The target is a DUF427 domain-containing protein from an unclassified Rothia.

Target sequence: MRRYTVRAVASGQEIARTSDALLIEGNFYFPSHDVISEALEPARLRTLCVWKGIARYQHVIVNGERISHGAWVYPLPLPWAWFVKGRVAFDVTQGIDVVQESTQTDINSRENRG

Starting nanobody, numbered sequentially along the chain: QVQLVESGGGLVQAGDSLTLSCAASGRTSSIIMMGWFRQHPGKEREFVASISVSGSDTYYADSVKGRFTISRDDVKNMVYLQMNSLKPEDTAVYYCAAPALLRGSPPYEISMYWGQGTQVTVSS

Co-folded model of the target and the binder:
């Protein structure tokens, strides 16, 4: 089991935490219930992915830091991309880090040494 | 990983039928769904139809509902697109596509695989 957190680089403030991330085309997608909703502000920008559908962008707001268009979601993806619906991804090029904290391998190794 | 190869494209008259085939090879057990997209001249690819690996869930674009049928042969790892009542507006390059699971535990990793495409031309 791998746990991932999303943090604003400047403040260290946690934005999201999950053990149920999806990795799609190099981006981690977090279940919406694992994201701090107060950290997200809707934006007007939309982009099109040919196979996922229309991405809706959001600004990331934490500790007075505003990261413009730092997150996106597919609220109404194409039917075959159902697995991405409503999940939030973050733009790691804009002062946002996705950090791995633990793995199932590390946990299993400790248990086996007992 | 996964390789997809389309066949069955060609030139037909309006009102004709045509069947496209897609053969999947490689790590086919990792495929989540299979489907078809098409690309009209000068346009981006658009969704046409998809089918789950179980074959029980099918989805169609509104523009093809009632005319196109997607089906699957699990044993042969084949997907078929039966295209009936073809119109000039159906003229496009048709691509077989499949999202496949590269990592089956969290974080789940999914990659999209595409075929090379097959031309369908419908003359009036």
């Amino acid at each position: 089991m791998r746990r991932y957190t999303v943090r604003a680089v400047a403040s260290g403030q946690e934005i999201a935490r999950t053990s149920d991330a999806l990795l799609i085309e190099g981006n981690f997608y977090f279940p919406s219930h694992d994201v701090i909703s107060e950290a997200l502000e809707p934006a007007r920008l939309r982009t099109l992915c040919v196979w996922k559908g229309i991405a809706r962008y959001q600004h990331v707001i934490v500790n007075g830091e505003r990261i413009s268009h730092g997150a996106w979601v597919y609220p109404l993806p194409l039917p075959w991309a159902w697995f991405v619906k409503g999940r939030v991804a973050f733009d790691v090029t804009q002062g946002i880090d996705v950090v791995q904290e633990s793995t199932q391998t590390d946990i299993n190794s400790r248990e086996n040494r007992g | 990983q996964v390789q997809l190869v389309e066949s069955g494209g060609g030139l037909v008259q309006a009102g004709d039928s045509l069947t496209l085939s897609c053969a999947a090879s490689g790590r086919t057990s990792s495929i989540i769904m299979m489907g078809w997209f098409r690309q009209h001249p000068g346009k981006e690819r658009e969704f046409v139809a998809s089918i789950s690996v179980s074959g029980s869930d099918t989805y169609y674009a509104d523009s093809v509902k009632g005319r196109f049928t997607i089906s699957r042969d699990d044993v042969k790892n084949m997907v078929y697109l039966q295209m009936n009542s073809l119109k000039p507006e159906d003229t496009a390059v048709y691509y077989c596509a499949a999202p496949a699971l590269l990592r089956g535990s969290p974080p789940y990793e999914i990659s999209m695989y595409w075929g090379q495409g097959t031309q369908v031309t419908v003359s009036s």

All structures and binding outcomes described here come from computation, not from measurement.

## Round 1: Y59F

Y59F, in CDR2, leaves predicted binding unchanged. Tyrosine and phenylalanine both rest against the target's P79, so the hydroxyl appears to add little. The starting design remains the parent sequence, the one on which the next change is made.

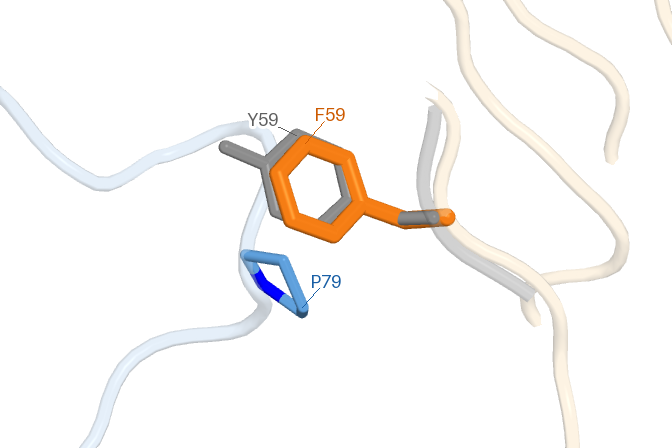
Y59F beside target P79, with the old side chain in gray, the new one in orange and the target's residues in blue. The close-ups each come from a single predicted structure, whose polar contacts are dashed; the text counts only contacts that most of the models share.

## Round 2: S50E

With S50E, also in CDR2, the nanobody is about as likely to bind as before, by the model. The serine lies against the target's W80, but the glutamate variant cannot be placed reliably. That makes this weak evidence that a charge is tolerated here, and the serine stays.

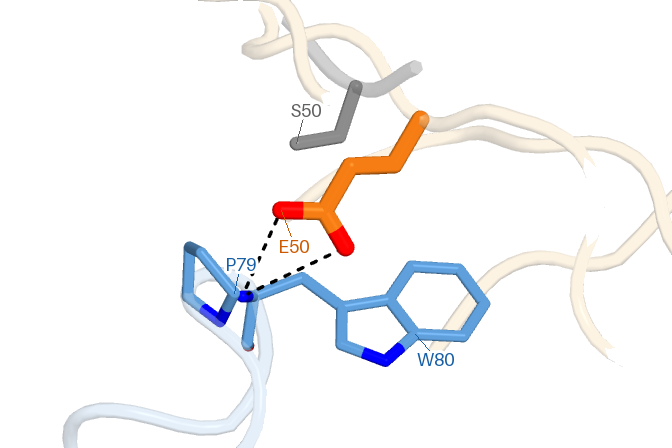
S50E with target P79 and W80.

## Round 3: R103Y

Predicted binding is unchanged by R103Y in CDR3. The arginine sits near the target's R2, a potentially repulsive pairing, whereas the tyrosine finds no consistent partner. The binder's Y108 also loses its backbone hydrogen bond to target A21. The two effects may cancel, or both may be minor, and the change is not kept.

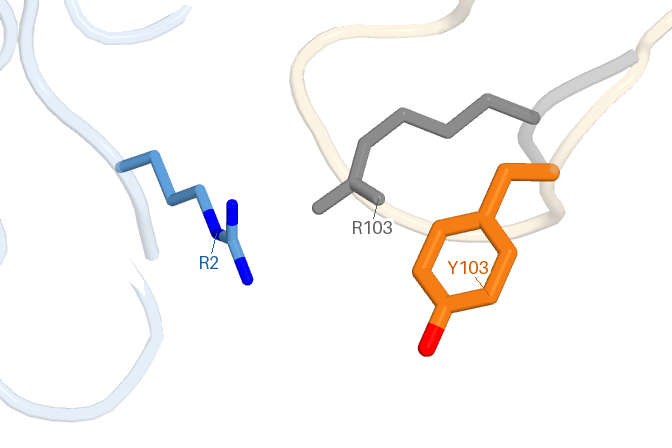
R103Y with target R2.

## Round 4: A98P

A98P, near the start of CDR3, reduces predicted binding. The alanine only grazes the target's W80, and the variant has no dependable placement. Proline removes a backbone NH and restricts the chain, so it may disturb the base of the loop. The parent sequence keeps its alanine.

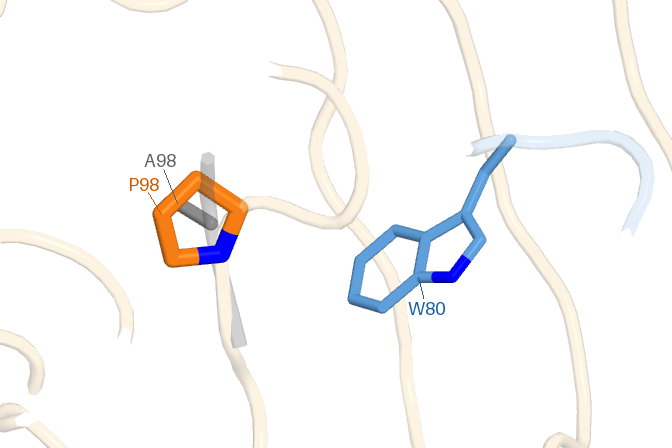
A98P near target W80, with the variant superimposed on the earlier design's pose.

## Round 5: E109K

E109K, a charge reversal in CDR3, makes the nanobody far more likely to bind, by the model. Both side chains lie against the target's L23, and the only new contact is between the binder's P106 and target D20. This hardly explains so large a gain. Removing a negative charge from a segment that runs near the target's acidic D20 and E25 could help, but the lysine forms no salt bridge. This variant becomes the parent sequence.

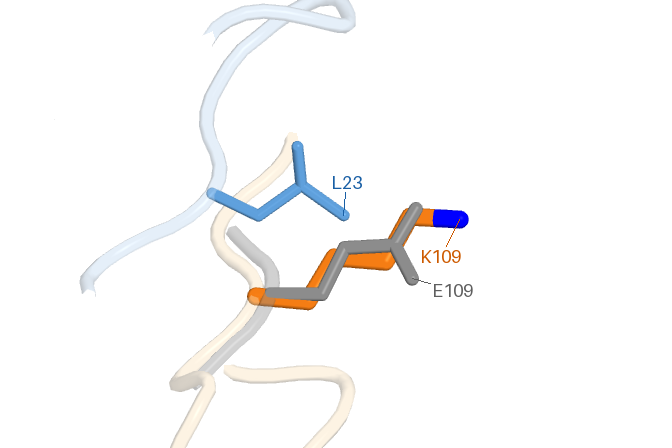
E109K beside target L23.

## Round 6: M33P

Predicted binding is greatly reduced by M33P in CDR1. In the parent sequence, the methionine reaches the target's W80 and W82, and its flexible, nonpolar side chain suits those broad rings. With proline, the model finds no convincing complex. Shorter reach and a strained backbone are both plausible causes, and M33 stays.

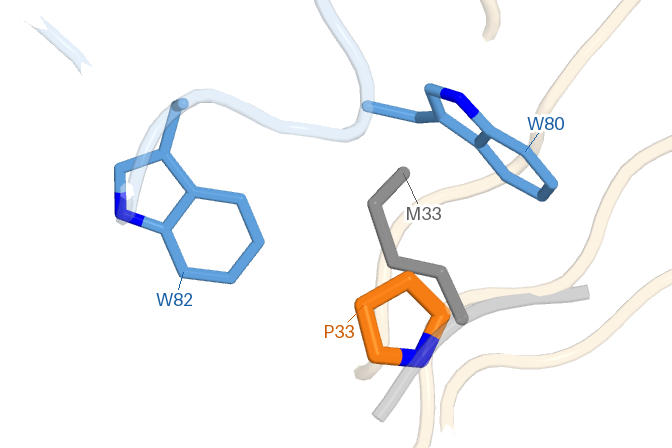
M33P near target W80 and W82, with the variant superimposed on the earlier design's pose.

## Round 7: I32N

I32N, next door in CDR1, leaves the nanobody much less likely to bind, by the model. The isoleucine only brushes the target's W82 and F83, yet the asparagine variant has no reliable docking position. Such light contact is a poor explanation for the loss, so I32 may also help hold the binder's loops in shape. It is retained.

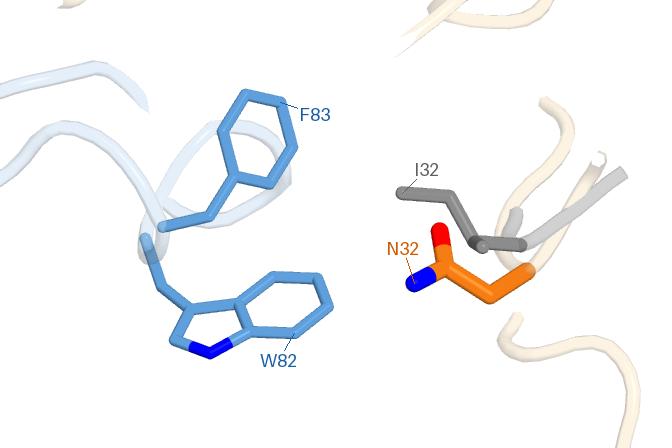
I32N near target W82 and F83, with the variant superimposed on the earlier design's pose.

## Round 8: P107D

With P107D in CDR3, predicted binding is sharply reduced. The proline nestles among the target's R2, Y4, A21 and F28, while the aspartate variant cannot be positioned with confidence. Despite the nearby arginine, this is a largely nonpolar site, where shedding water from a carboxylate is probably costly. The change is dropped.

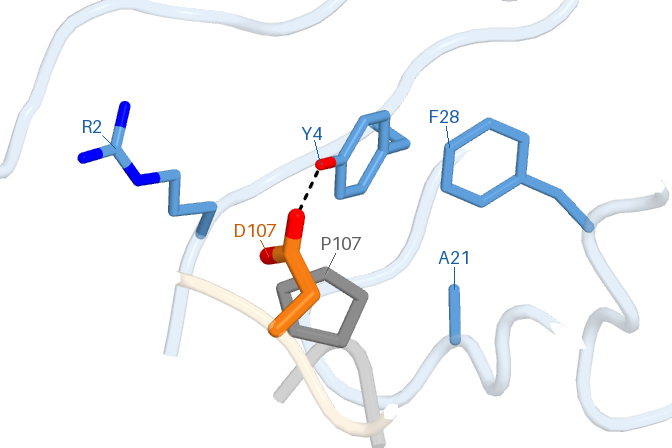
P107D with target R2, Y4, A21 and F28.

## Round 9: P99I

P99I, in CDR3, greatly improves predicted binding. The proline touches only the target's W80, whereas isoleucine reaches W51, W80 and F83. A larger, branched hydrocarbon side chain seems to fill the space between these aromatic rings better.

The rest of the loop adjusts too. The binder's P107 gains target L23 and its I110 gains I24, while P107 loses R2, P106 loses D20, and R103 moves away from the like charge of R2. The parent sequence now carries E109K/P99I.

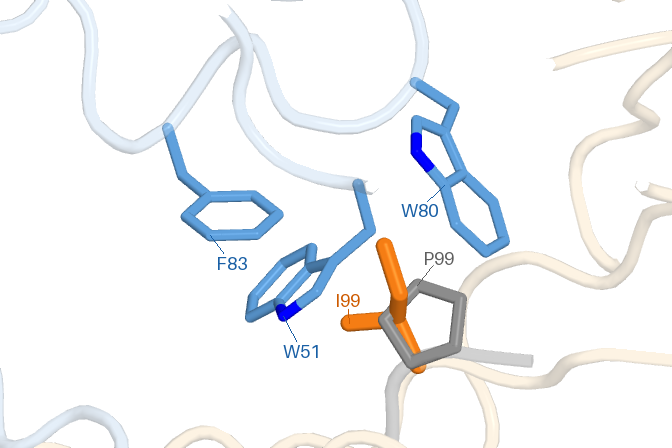
P99I among target W51, W80 and F83.

## Round 10: G35N/Y59R/I99L/Y108L

Together, G35N/Y59R/I99L/Y108L make the nanobody far less likely to bind, by the model. In CDR1, G35 lightly touches the target's W80, but N35 makes no lasting contact. R59 keeps target P79 and adds W80, while L99 keeps W51 and F83 but loses W80. L108 retains the contact with L22 and the backbone hydrogen bond to L23, but not the one to A21.

Elsewhere, the binder's F37 trades L78 and W80 for V50, and S50 loses W80 as F47 gains it. This suggests that the tryptophan is seated differently, though no single change can be blamed. None is carried forward.

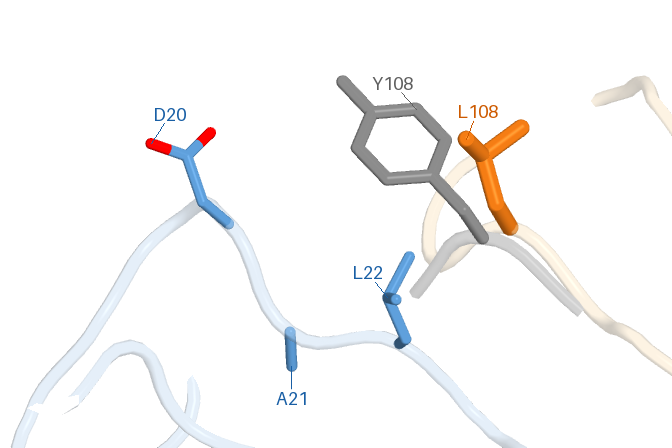
Y108L with target D20, A21 and L22.

## Round 11: M112P

Late in CDR3, M112P leaves predicted binding unchanged. Methionine contacts the target's W51 and W80; proline keeps W51 and touches E25 in place of W80. The binder's I110 also loses target I24. The W80 contact from position 112 thus looks dispensable, but without a gain the parent sequence stands.

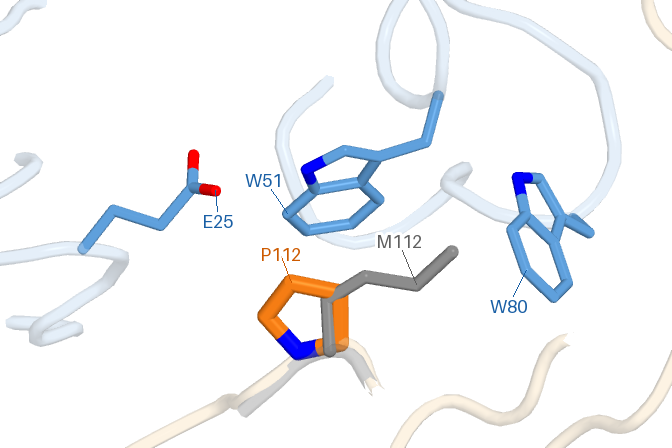
M112P with target E25, W51 and W80.

## Round 12: G35F/S50T/K109Y/I110Y

Predicted binding is reduced by G35F/S50T/K109Y/I110Y. F35 and T50 both contact the target's W80, and Y109 lies against L23, which the lysine now only skims. Y110 preserves the isoleucine's contacts with L22 and F83 and its backbone hydrogen bond to L23, but loses I24.

The binder's F37 again exchanges L78 and W80 for V50, and A97 loses W80 while F47 and Y59 pick it up. Added bulk may be displacing the tryptophan, although these changes cannot be judged separately. The set is discarded.

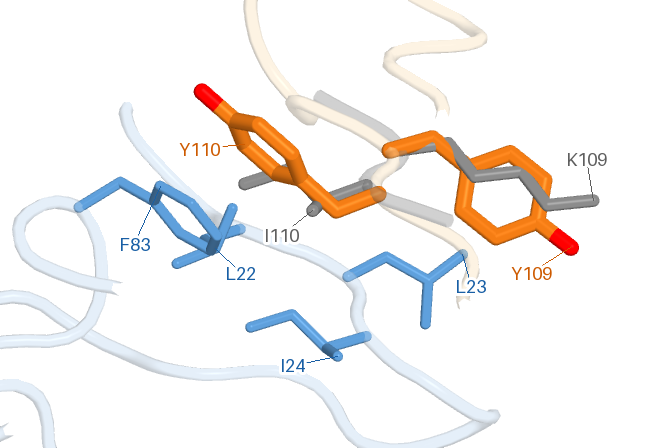
I110Y and K109Y with target L22, L23, I24 and F83.

## Round 13: P107S

The P107S variant is less likely to bind, by the model. Proline here contacts the target's Y4, A21, L23 and F28, and serine keeps only Y4. The binder's Y108 loses its backbone hydrogen bond to A21, I110 loses L22, and P106 shifts from S19 to R2, although K109 settles closer to L23.

As with aspartate, a polar side chain seems a poor match for this nonpolar site. The loss is milder with the uncharged serine, but P107 stays.

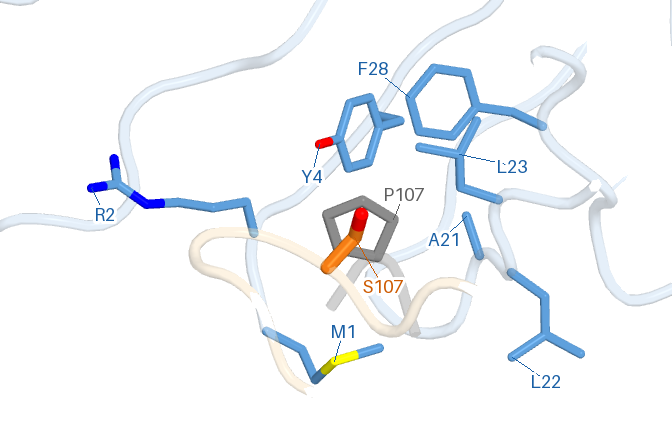
P107S with target M1, R2, Y4, A21, L22, L23 and F28.

## Round 14: Y59D

Y59D makes no appreciable difference to predicted binding. Aspartate touches the target's P79 just as tyrosine does. Since both phenylalanine and a small acid are tolerated, this contact appears to ask little of the side chain. The parent sequence is left as it is.

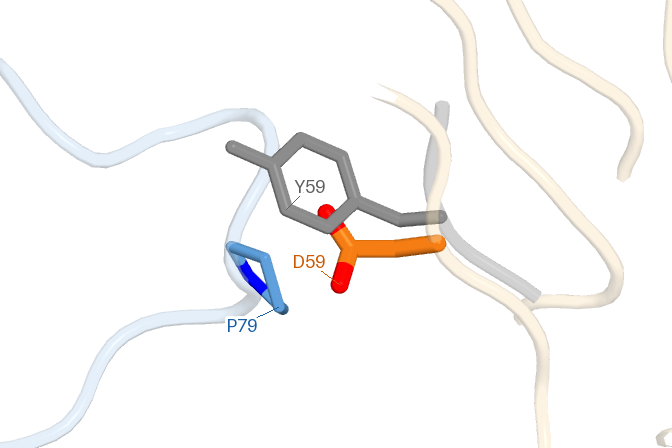
Y59D beside target P79.

## Round 15: G35V/S50T/I99A/P106F

With G35V/S50T/I99A/P106F, predicted binding is heavily reduced. In the parent sequence, G35 and S50 border the target's W80, I99 contacts W51, W80 and F83, and P106 touches S19. The variant yields no trustworthy complex, so its contacts are unknown. Trimming I99 and crowding position 35 are both reasonable suspects, but neither is isolated here. None of the changes is kept.

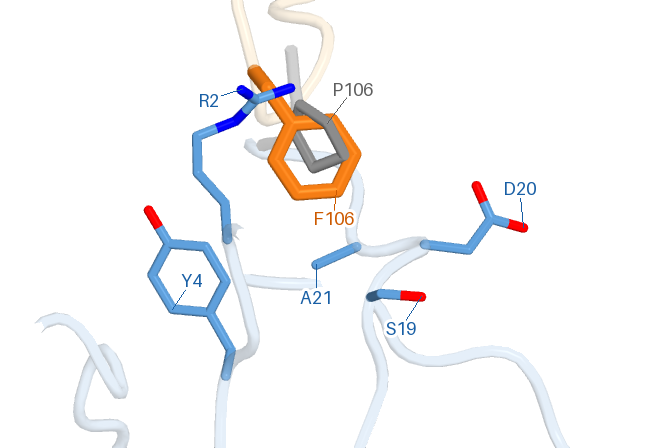
P106F with target R2, Y4, S19, D20 and A21.

## Round 16: G35S

On its own, G35S makes the nanobody much less likely to bind, by the model. The glycine's slight contact with the target's W80 gives way to no stable contact from serine, and the binder's F37 loses target L78.

Those differences are small for such a loss. Glycine may leave room that W80 needs, or allow the binder's neighboring side chains to sit properly. Either idea fits the poorer outcomes of the combinations containing N35, F35 and V35. G35 is retained.

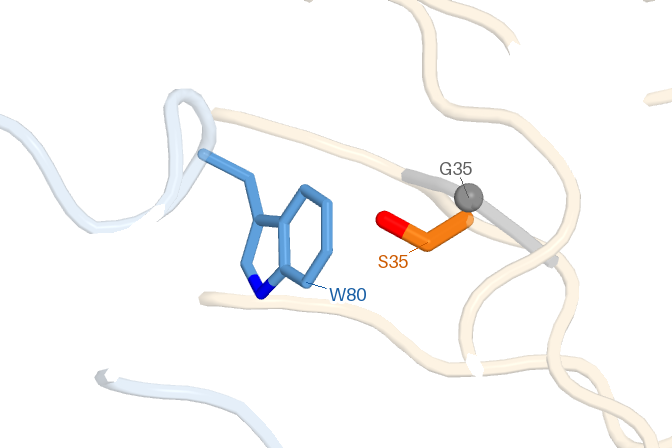
G35S near target W80.

## Round 17: Y59D/P107V/Y108R/M112P

Predicted binding is improved by Y59D/P107V/Y108R/M112P. D59 keeps the target's P79, and P112 again touches E25 and W51. V107 holds the proline's contacts with Y4, A21, L23 and F28 and adds L22, suggesting that the site needs nonpolar bulk more than a proline ring.

R108 keeps the contact with target L22 and the backbone hydrogen bond to L23, while giving up the one to A21. It also reaches M1 and forms a salt bridge with D20, though it comes near the like charge of R87. The binder's P106 leaves S19 for R2, with which it makes a backbone hydrogen bond.

Y59D and M112P were each neutral alone, so the gain probably involves P107V, Y108R or both, but their shares are unknown. The whole set is kept.

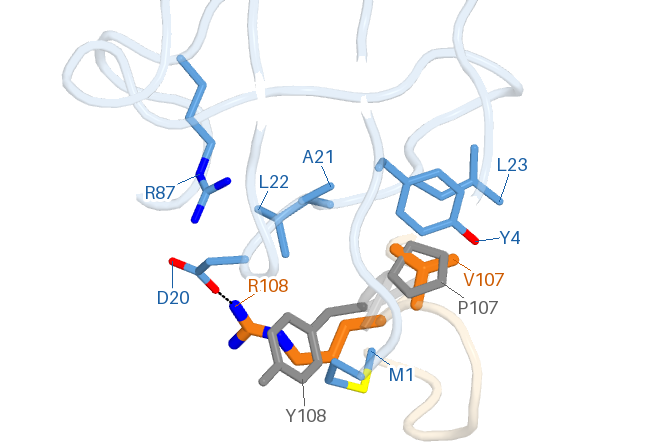
P107V and Y108R with target M1, Y4, D20, A21, L22, L23 and R87.

## The resulting design

The best design of the run carries Y59D/P99I/P107V/Y108R/E109K/M112P. By the model, it is far more likely to bind than the starting nanobody, and its interface is predicted with confidence.

Final sequence: QVQLVESGGGLVQAGDSLTLSCAASGRTSSIIMMGWFRQHPGKEREFVASISVSGSDTDYADSVKGRFTISRDDVKNMVYLQMNSLKPEDTAVYYCAAIALLRGSPVRKISPYWGQGTQVTVSS

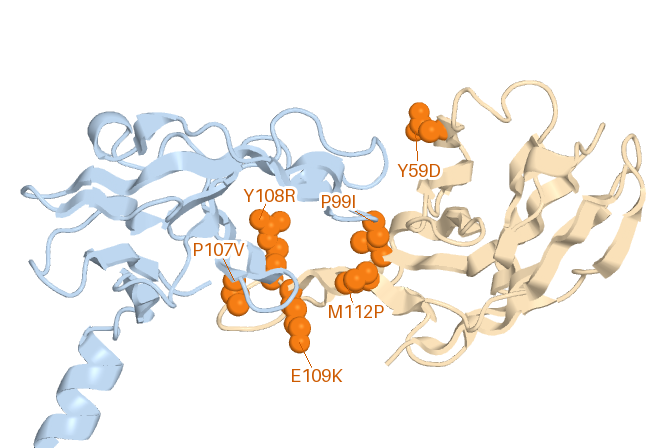
The whole final complex, with the target in pale blue, the binder in pale orange and the side chains that differ from the start as orange spheres.

## What the target wants

The predictions favor a nonpolar surface against the target's W51, W80 and F83. Isoleucine at binder position 99 reaches all three, supported by I32, M33, S50, A97 and the framework's F37. Other framework residues extend this surface, with F47 against target L78, R45 against V50 and W114 against V50 and W51. Position 35 does best as glycine.

They also favor a CDR3 that runs along the target's L22 and L23, with backbone hydrogen bonds from binder positions 108 and 110 to L23. Position 107 suits a compact nonpolar residue, proline or valine, against target Y4, A21 and F28. Lysine is strongly preferred to glutamate at 109, for reasons the contacts leave open. Arginine at 108 can pair with target D20, and isoleucine at 110 bridges L22 and F83, though neither was tested alone.

Binder positions 59, 103 and 112 tolerate the single changes tried. The predictions argue against a side chain at 35, aspartate or serine at 107, asparagine at 32, and proline at 33 or 98.